# Side-chain changes in a nanobody against a PRC-barrel protein

We start with a nanobody of 122 residues, modelled with all three CDR loops against its target, a PRC-barrel domain-containing protein from Bacillaceae. Every structure and binding outcome here is a computed prediction rather than a measurement.

Here is the target: MKFSDAQQKEVIEATSGQLLGYIVDAEIDKDTGFITSFIVEAQGSYPAFFNKKSETKKIAVQNIAIIGKDVIIVSKNTL

And here is the starting design: QVQLVESGGALVQPGGSLRLSCAASGFTSGNSNMRWYRQAPGKEREWVATIFVSDGMLAYEDSVKGRFTISRDDARNTVYLQMNSLKPEDTAVYYCAKILYDRGSPTWFTSWGQGTQVTVSS

Modelled complex:
Amino acid sequence: MKFSDAQQKEVIEATSGQLLGYIVDAEIDKDTGFITSFIVEAQGSYPAFFNKKSETKKIAVQNIAIIGKDVIIVSKNTL
Amino acid sequence: QVQLVESGGALVQPGGSLRLSCAASGFTSGNSNMRWYRQAPGKEREWVATIFVSDGMLAYEDSVKGRFTISRDDARNTVYLQMNSLKPEDTAVYYCAKILYDRGSPTWFTSWGQGTQVTVSS
């Protein structure tokens, strides 16, 4: 799976079904080259008032339960 | 431009049933997933159900599990919410929603329908 393919998937919290957002970045372990976390941006459709900053969440790869065609299902973040 | 139109809202008695429809039209990009939200007077809009079309999965808010069923008619590009065992606390304006990813932009946004009123009272 390409990183660009993962970025097109909805990141969904498993217990609530809530949309967490979309993947915008990844953290890589420089010793192994493996991706250890995805950075998910939760920016919604709210108008930008007063230059509101984007919210991001870090999702550890071990917390990914399902990688589907249109969705990535994650368990609660324990990191 | 996607347009979402909800219908089927009505006044029903407690314990009754109602089927809501959400017809989607216009240009859509990204995935086919669809959501239902509701907003009671004086409260924030809350998530109700999602259908993950290509993944063949359904998700529900805890208070509606076992009572509500989300489904889709592929031929009509329409998503349904079958609501059974309705309670007064289900009274709300129900919205369908689609998440759009705008190419060439790092942002995503929610496209909302106009809403349909569901009232559960004796």
């Amino acid at each position: 799976m390409k990183f660009s393919d993962a970025q097109q998937k909805e990141v969904i919290e498993a217990t609530s079904g809530q949309l967490l957002g979309y993947i915008v970045d990844a953290e890589i372990d420089k010793d192994t080259g493996f991706i250890t976390s995805f950075i998910v941006e939760a920016q919604g459709s709210y108008p930008a008032f007063f230059n509101k900053k984007s919210e991001t969440k870090k999702i550890a790869v071990q917390n990914i339960a399902i990688i589907g065609k249109d969705v990535i299902i994650v368990s609660k973040n324990t990191l | 431009q996607v347009q979402l139109v909800e219908s089927g809202g009505a006044l029903v008695q407690p314990g009754g049933s109602l089927r809501l429809s959400c017809a989607a039209s216009g240009f859509t990009s990204g995935n086919s997933n669809m959501r239902w939200y509701r907003q009671a007077p004086g409260k924030e809009r809350e998530w109700v159900a999602t259908i993950f079309v290509s993944d063949g999965m359904l998700a529900y808010e805890d208070s509606v599990k076992g009572r509500f069923t989300i489904s889709r008619d592929d031929a009509r590009n329409t998503v349904y919410l079958q609501m059974n065992s309705l309670k007064p606390e289900d009274t709300a304006v129900y919205y369908c929603a689609k998440i759009l990813y705008d190419r060439g932009s790092p942002t995503w946004f929610t496209s909302w329908g106009q809403g349909t009123q569901v009232t559960v009272s004796s």

Numbering runs sequentially along each chain, not by an antibody scheme. From CDR1, Asn31, Asn33 and Arg35 converge on target Glu10. CDR2 covers target Ile12, Val71 and Ile73 and the loop from Gly68 to Asp70. CDR3 lies over target Leu19, Tyr22 and the loop around Gln43. Each candidate makes one change to the best design so far, which we call the parent.

1. The T110F candidate is set against the parent, and its predicted binding is superior. In CDR3, Thr110 only grazes target Ser45, while the phenylalanine brushes target Leu19. Elsewhere, binder Arg103 comes to rest on target Gln8. A nonpolar ring may suit the leucine's neighborhood, but so light a contact hardly explains the gain. We carry T110F forward.

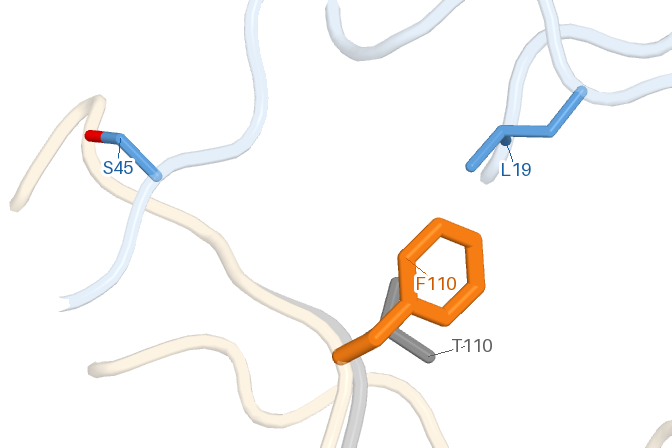
T110F beside target Leu19 and Ser45, with the old side chain gray, the new one orange and target residues blue. Here and below, any dashes link polar atoms that lie close in one sampled model; the text goes by what most predictions agree on, which may be fewer bonds.

2. Consider S54Y, which is predicted to worsen binding greatly. Ser54, in CDR2, sits against target Lys69 and hydrogen-bonds to Asp70. With tyrosine there is no reliable pose to inspect, so we can only infer that a rigid, bulky ring fits this loop poorly. The parent stays.

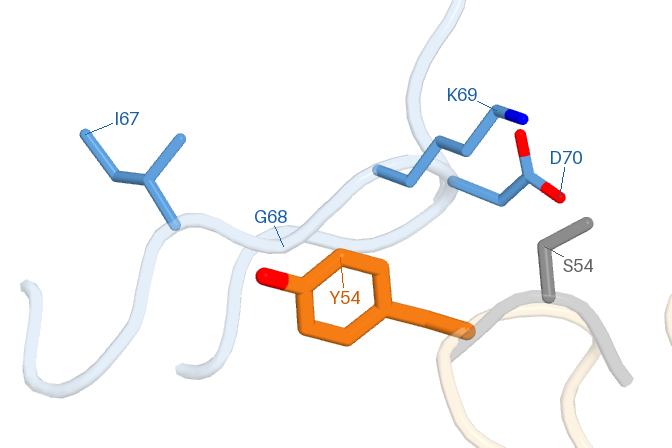
S54Y laid onto the parent's pose, with target Ile67, Gly68, Lys69 and Asp70.

3. The predicted effect of D55Y on binding is a large reduction. Asp55, also in CDR2, nestles against target Gly68, Lys69 and Val71 and hydrogen-bonds to the backbone of Lys69 and Asp70. The candidate cannot be placed with confidence. Those backbone bonds probably outweigh the cost of holding a negative charge near Asp70, and we keep the aspartate.

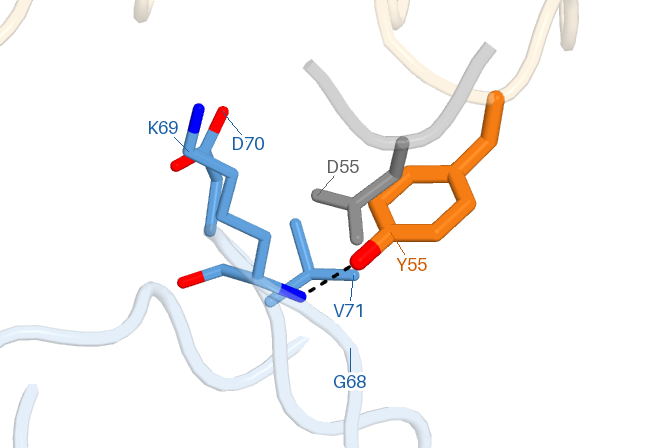
D55Y with target Gly68, Lys69, Asp70 and Val71.

4. Set against the parent, F52L proves far inferior in modelled binding. Phe52 of CDR2 rests on Ile12 and Val71, nonpolar residues on the target's strands. Leucine is nonpolar too, yet gives no dependable pose, which suggests that this patch needs the breadth of a ring. Phe52 stays.

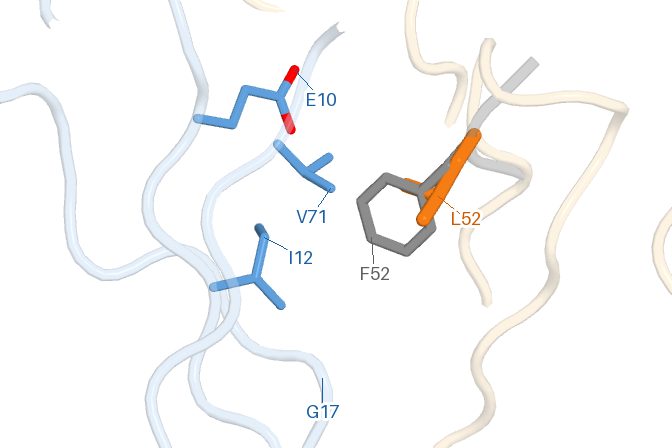
F52L laid onto the parent's pose, with target Glu10, Ile12, Gly17 and Val71.

5. Now take R103H, which is expected to leave binding about the same. Arg103, in CDR3, leans on target Gln8, which the shorter histidine scarcely reaches. Meanwhile binder Ile99 gains contact with target Glu10, and binder Phe110 settles onto target Leu19. These shifts may cancel, or the Gln8 contact may matter little. The parent is unchanged.

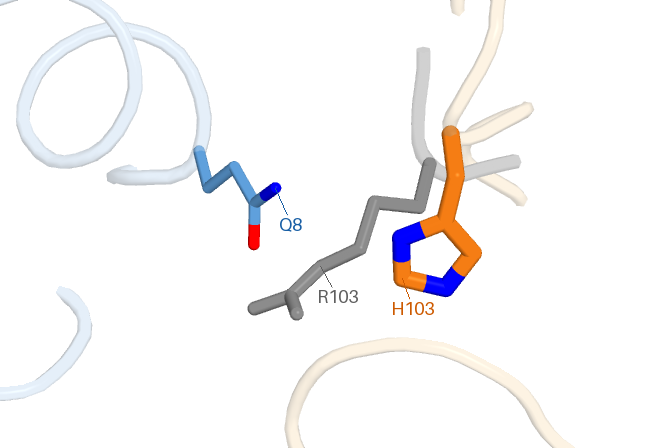
R103H with target Gln8.

6. The effect of I99K on computed binding is a steep drop. Ile99, in CDR3, lies against target Leu19 and Tyr22, and with lysine no convincing complex emerges. A likely reason is that a charged group pays heavily to shed water against this largely nonpolar surface. We keep isoleucine.

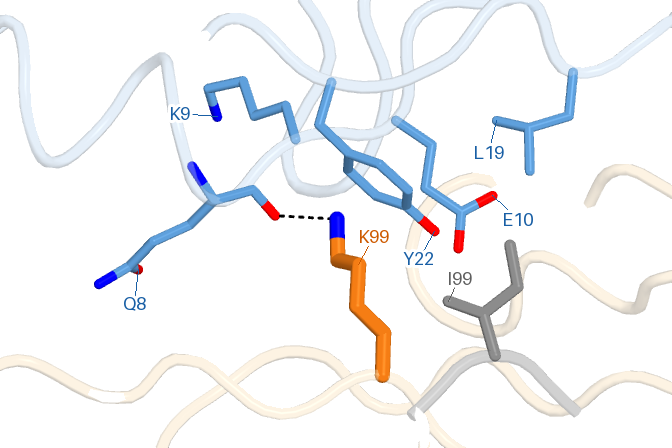
I99K with target Gln8, Lys9, Glu10, Leu19 and Tyr22.

7. We compare W108Y with the parent and find its predicted binding inferior. Trp108 of CDR3 spreads across target Leu19, Gly21, Tyr22, Gln43 and Gly44. Tyrosine covers much of that, adds Ala42 and keeps a hydrogen bond to the Gln43 backbone. But it loses the Gly44 contact and the bonds to the backbone of Glu41 and Ser45. The smaller ring seems only a partial substitute, so tryptophan remains.

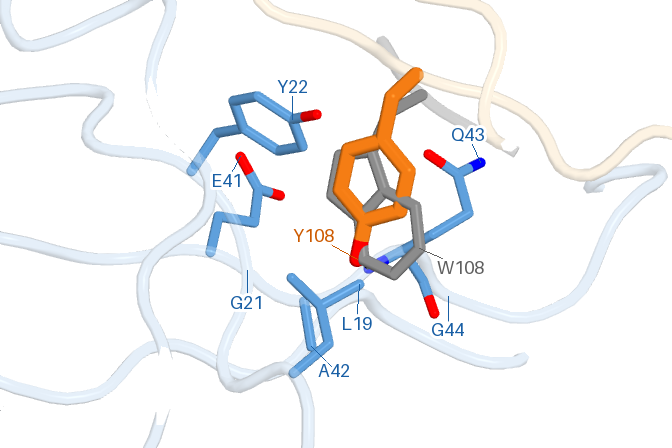
W108Y with target Leu19, Gly21, Tyr22 and Glu41 through Gly44.

8. Consider R35S, which sharply weakens modelled binding. Arg35, in CDR1, forms a salt bridge with Glu10 on a target strand. Serine has neither the charge nor the reach for that, and the pose becomes uncertain. The bridge looks like an anchor, and we retain it.

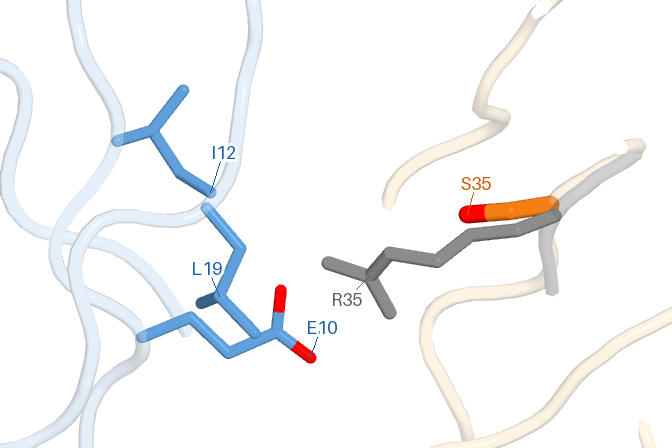
R35S laid onto the parent's pose, with target Glu10, Ile12 and Leu19.

9. For F52I, the predicted effect is a large loss of binding. We again remove the ring that covers target Ile12 and Val71, and again get no trustworthy pose. Since both leucine and isoleucine fall short, size and flatness appear to matter beyond greasiness alone. The parent stands.

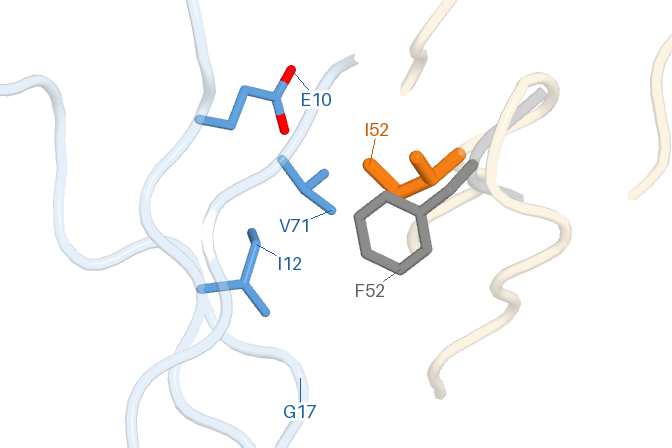
F52I with target Glu10, Ile12, Gly17 and Val71.

10. Beside the parent, A59G comes out inferior in computed binding. Ala59 of CDR2 just skims target Gly17, and glycine makes no lasting contact. Binder Trp108 also loses its hydrogen bond to the backbone of target Glu41. Glycine may loosen the binder's backbone, though the contacts do not establish a cause. Alanine stays.

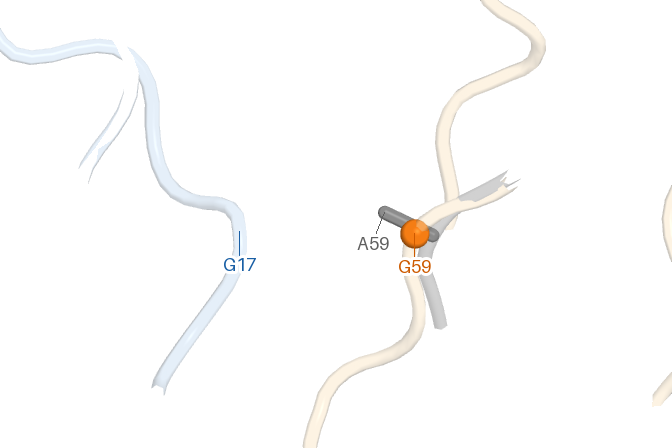
A59G with target Gly17.

11. Next is R35Q, which is expected to make binding much worse. Glutamine is longer than serine and can donate hydrogen bonds, but it cannot form the salt bridge with target Glu10, and no reliable pose results. Both replacements point to a need for arginine's charge and reach, so we keep it.

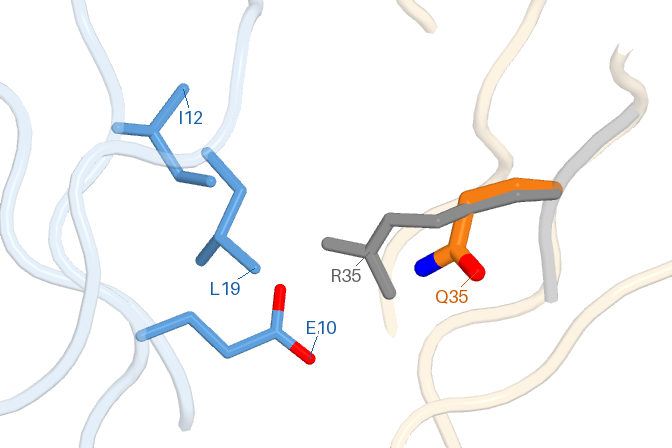
R35Q laid onto the parent's pose, with target Glu10, Ile12 and Leu19.

12. The effect of S54R on predicted binding is an improvement. Arginine keeps the contact with target Lys69, lies along Asp70 and replaces serine's hydrogen bond to that residue with a salt bridge. Binder Arg103 slips off target Gln8. Unlike tyrosine, arginine is flexible and positive, which plausibly lets a large side chain suit this spot. This candidate becomes the parent.

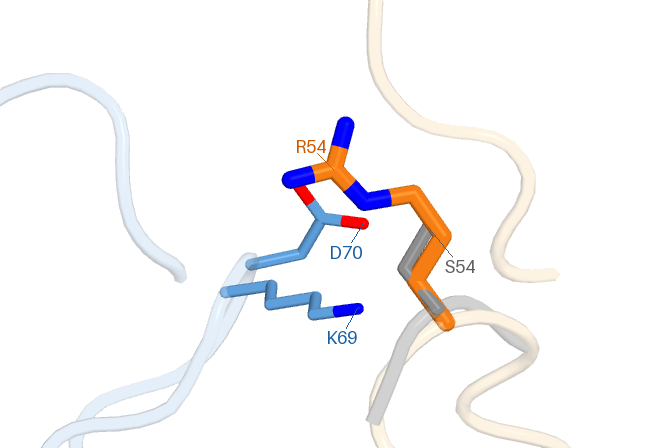
S54R with target Lys69 and Asp70.

13. The T107R candidate is set against that parent, and its modelled binding is superior. By now Thr107, in CDR3, has no consistent contact with the target, whereas arginine reaches target Val24. No salt bridge appears, so the benefit may come from the long hydrocarbon stem meeting the valine. We carry T107R forward.

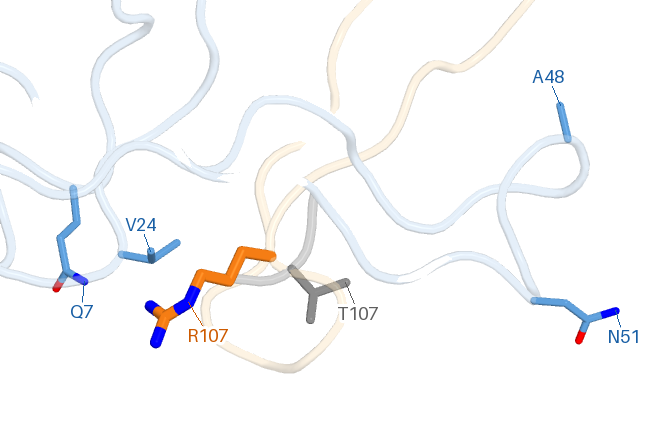
T107R with target Gln7, Val24, Ala48 and Asn51.

14. Consider D55Y on this newer parent, where it again greatly worsens predicted binding. In the parent, Asp55 still holds the backbone of target Lys69 and Asp70, and tyrosine leaves the pose unresolved. The neighboring salt bridge from binder Arg54 apparently cannot make up for that grip. Aspartate stays.

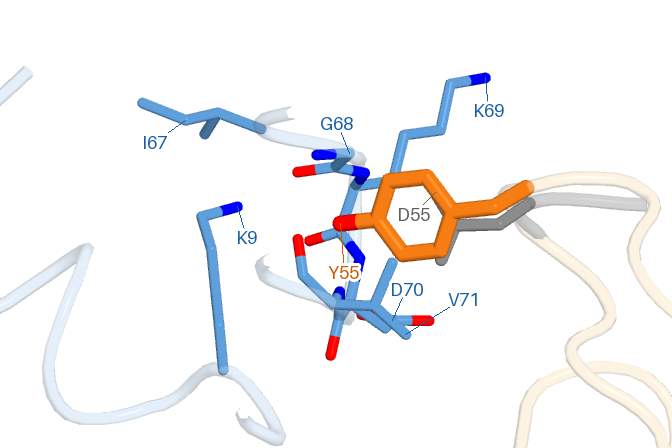
D55Y laid onto the parent's pose, with target Lys9 and Ile67 through Val71.

15. The computed effect of W108E is a large reduction in binding. Trp108 now covers target Leu19, Gly21, Tyr22 and Ala42 through Gly44. Glutamate gives no credible pose, presumably because it offers much less surface and brings a charge to a patch suited to a ring. We keep the parent.

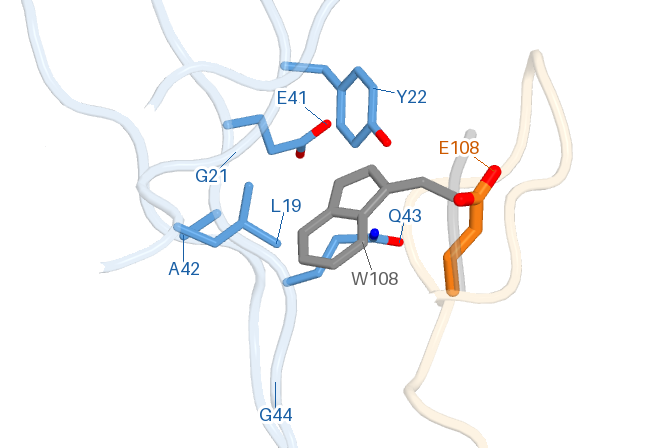
W108E with target Leu19, Gly21, Tyr22 and Glu41 through Gly44.

16. Compared with the parent, Y101R is far inferior in predicted binding. Tyr101, in CDR3, presses against target Gln7, Gln8 and Tyr22 and hydrogen-bonds to the Gln7 backbone. Arginine keeps that bond and the Tyr22 contact but no longer packs against the glutamines. Farther off, binder Asn31 lets go of target Glu10 and Asp70, framework Trp47 leaves target Gln18, and binder Arg54 nears the like charge of target Lys69. Binder Trp108 gains hydrogen bonds to the target's backbone, apparently too little to compensate. The ring may help seat the wider interface, and it stays.

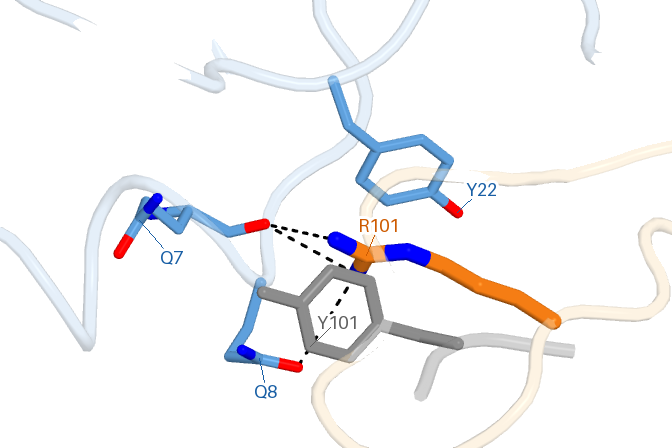
Y101R with target Gln7, Gln8 and Tyr22.

17. Take I99N, which is predicted to worsen binding. Asparagine stays against target Tyr22 and hydrogen-bonds to it and to Glu10, but gives up Leu19. The pose shifts, and although binder Asn33, Arg35 and Met57 gain contacts, binder Tyr101 loses its hold on target Gln7 and Gln8. New hydrogen bonds seem not to repay the lost nonpolar fit, so isoleucine remains.

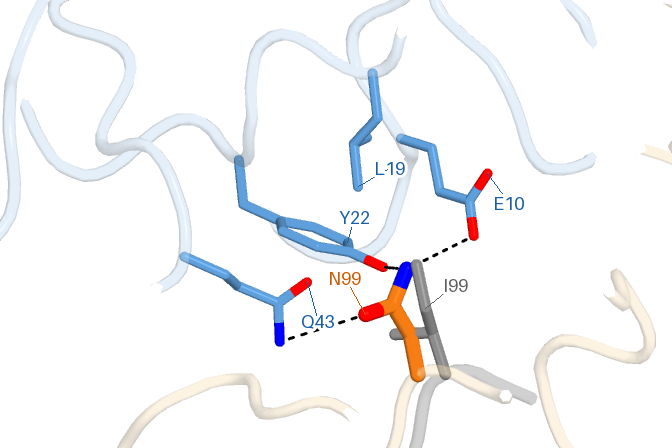
I99N with target Glu10, Leu19, Tyr22 and Gln43.

18. The effect of W108N on modelled binding is a severe reduction. Asparagine is too small to span the target from Leu19 to Gly44 as tryptophan does, and its pose is unreliable. Because this neutral residue fares badly just as glutamate does, lost aromatic surface is the likelier common cause. The parent holds.

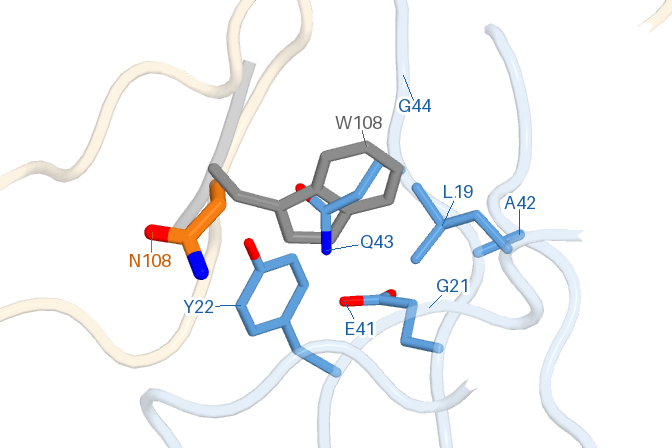
W108N with target Leu19, Gly21, Tyr22 and Glu41 through Gly44.

The best design of the series is therefore T110F+S54R+T107R. It is predicted to bind far better than the start, with a confidently modelled interface.

Here is its sequence: QVQLVESGGALVQPGGSLRLSCAASGFTSGNSNMRWYRQAPGKEREWVATIFVRDGMLAYEDSVKGRFTISRDDARNTVYLQMNSLKPEDTAVYYCAKILYDRGSPRWFFSWGQGTQVTVSS

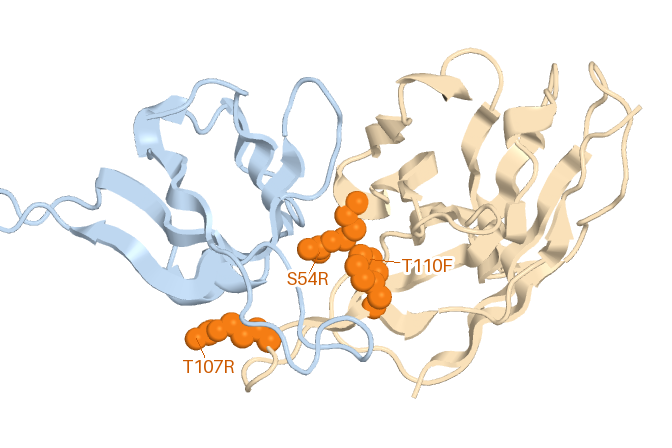
The whole final complex, with the target pale blue, the binder pale orange and the side chains of T110F+S54R+T107R as orange spheres.

So what does this target want? The predictions favor broad aromatic side chains on the binder: Phe52 over target Ile12 and Val71, Tyr101 against target Gln7, Gln8 and Tyr22, and Trp108 between target Leu19 and the Gln43 loop. They favor nonpolar Ile99 on target Leu19 and Tyr22, positive Arg35 opposite target Glu10, and compact Asp55 bonded to the backbone of target Lys69 and Asp70.

Around that core, they reward arginine at binder position 54 for its pairing with target Asp70, arginine at 107 reaching target Val24, and phenylalanine at 110, for less clear reasons. Position 103 accepts arginine or histidine. They advise against shrinking or removing the core rings, neutralizing position 35, putting polar or charged groups at 99, placing tyrosine at 54 or 55, and trimming Ala59 to glycine.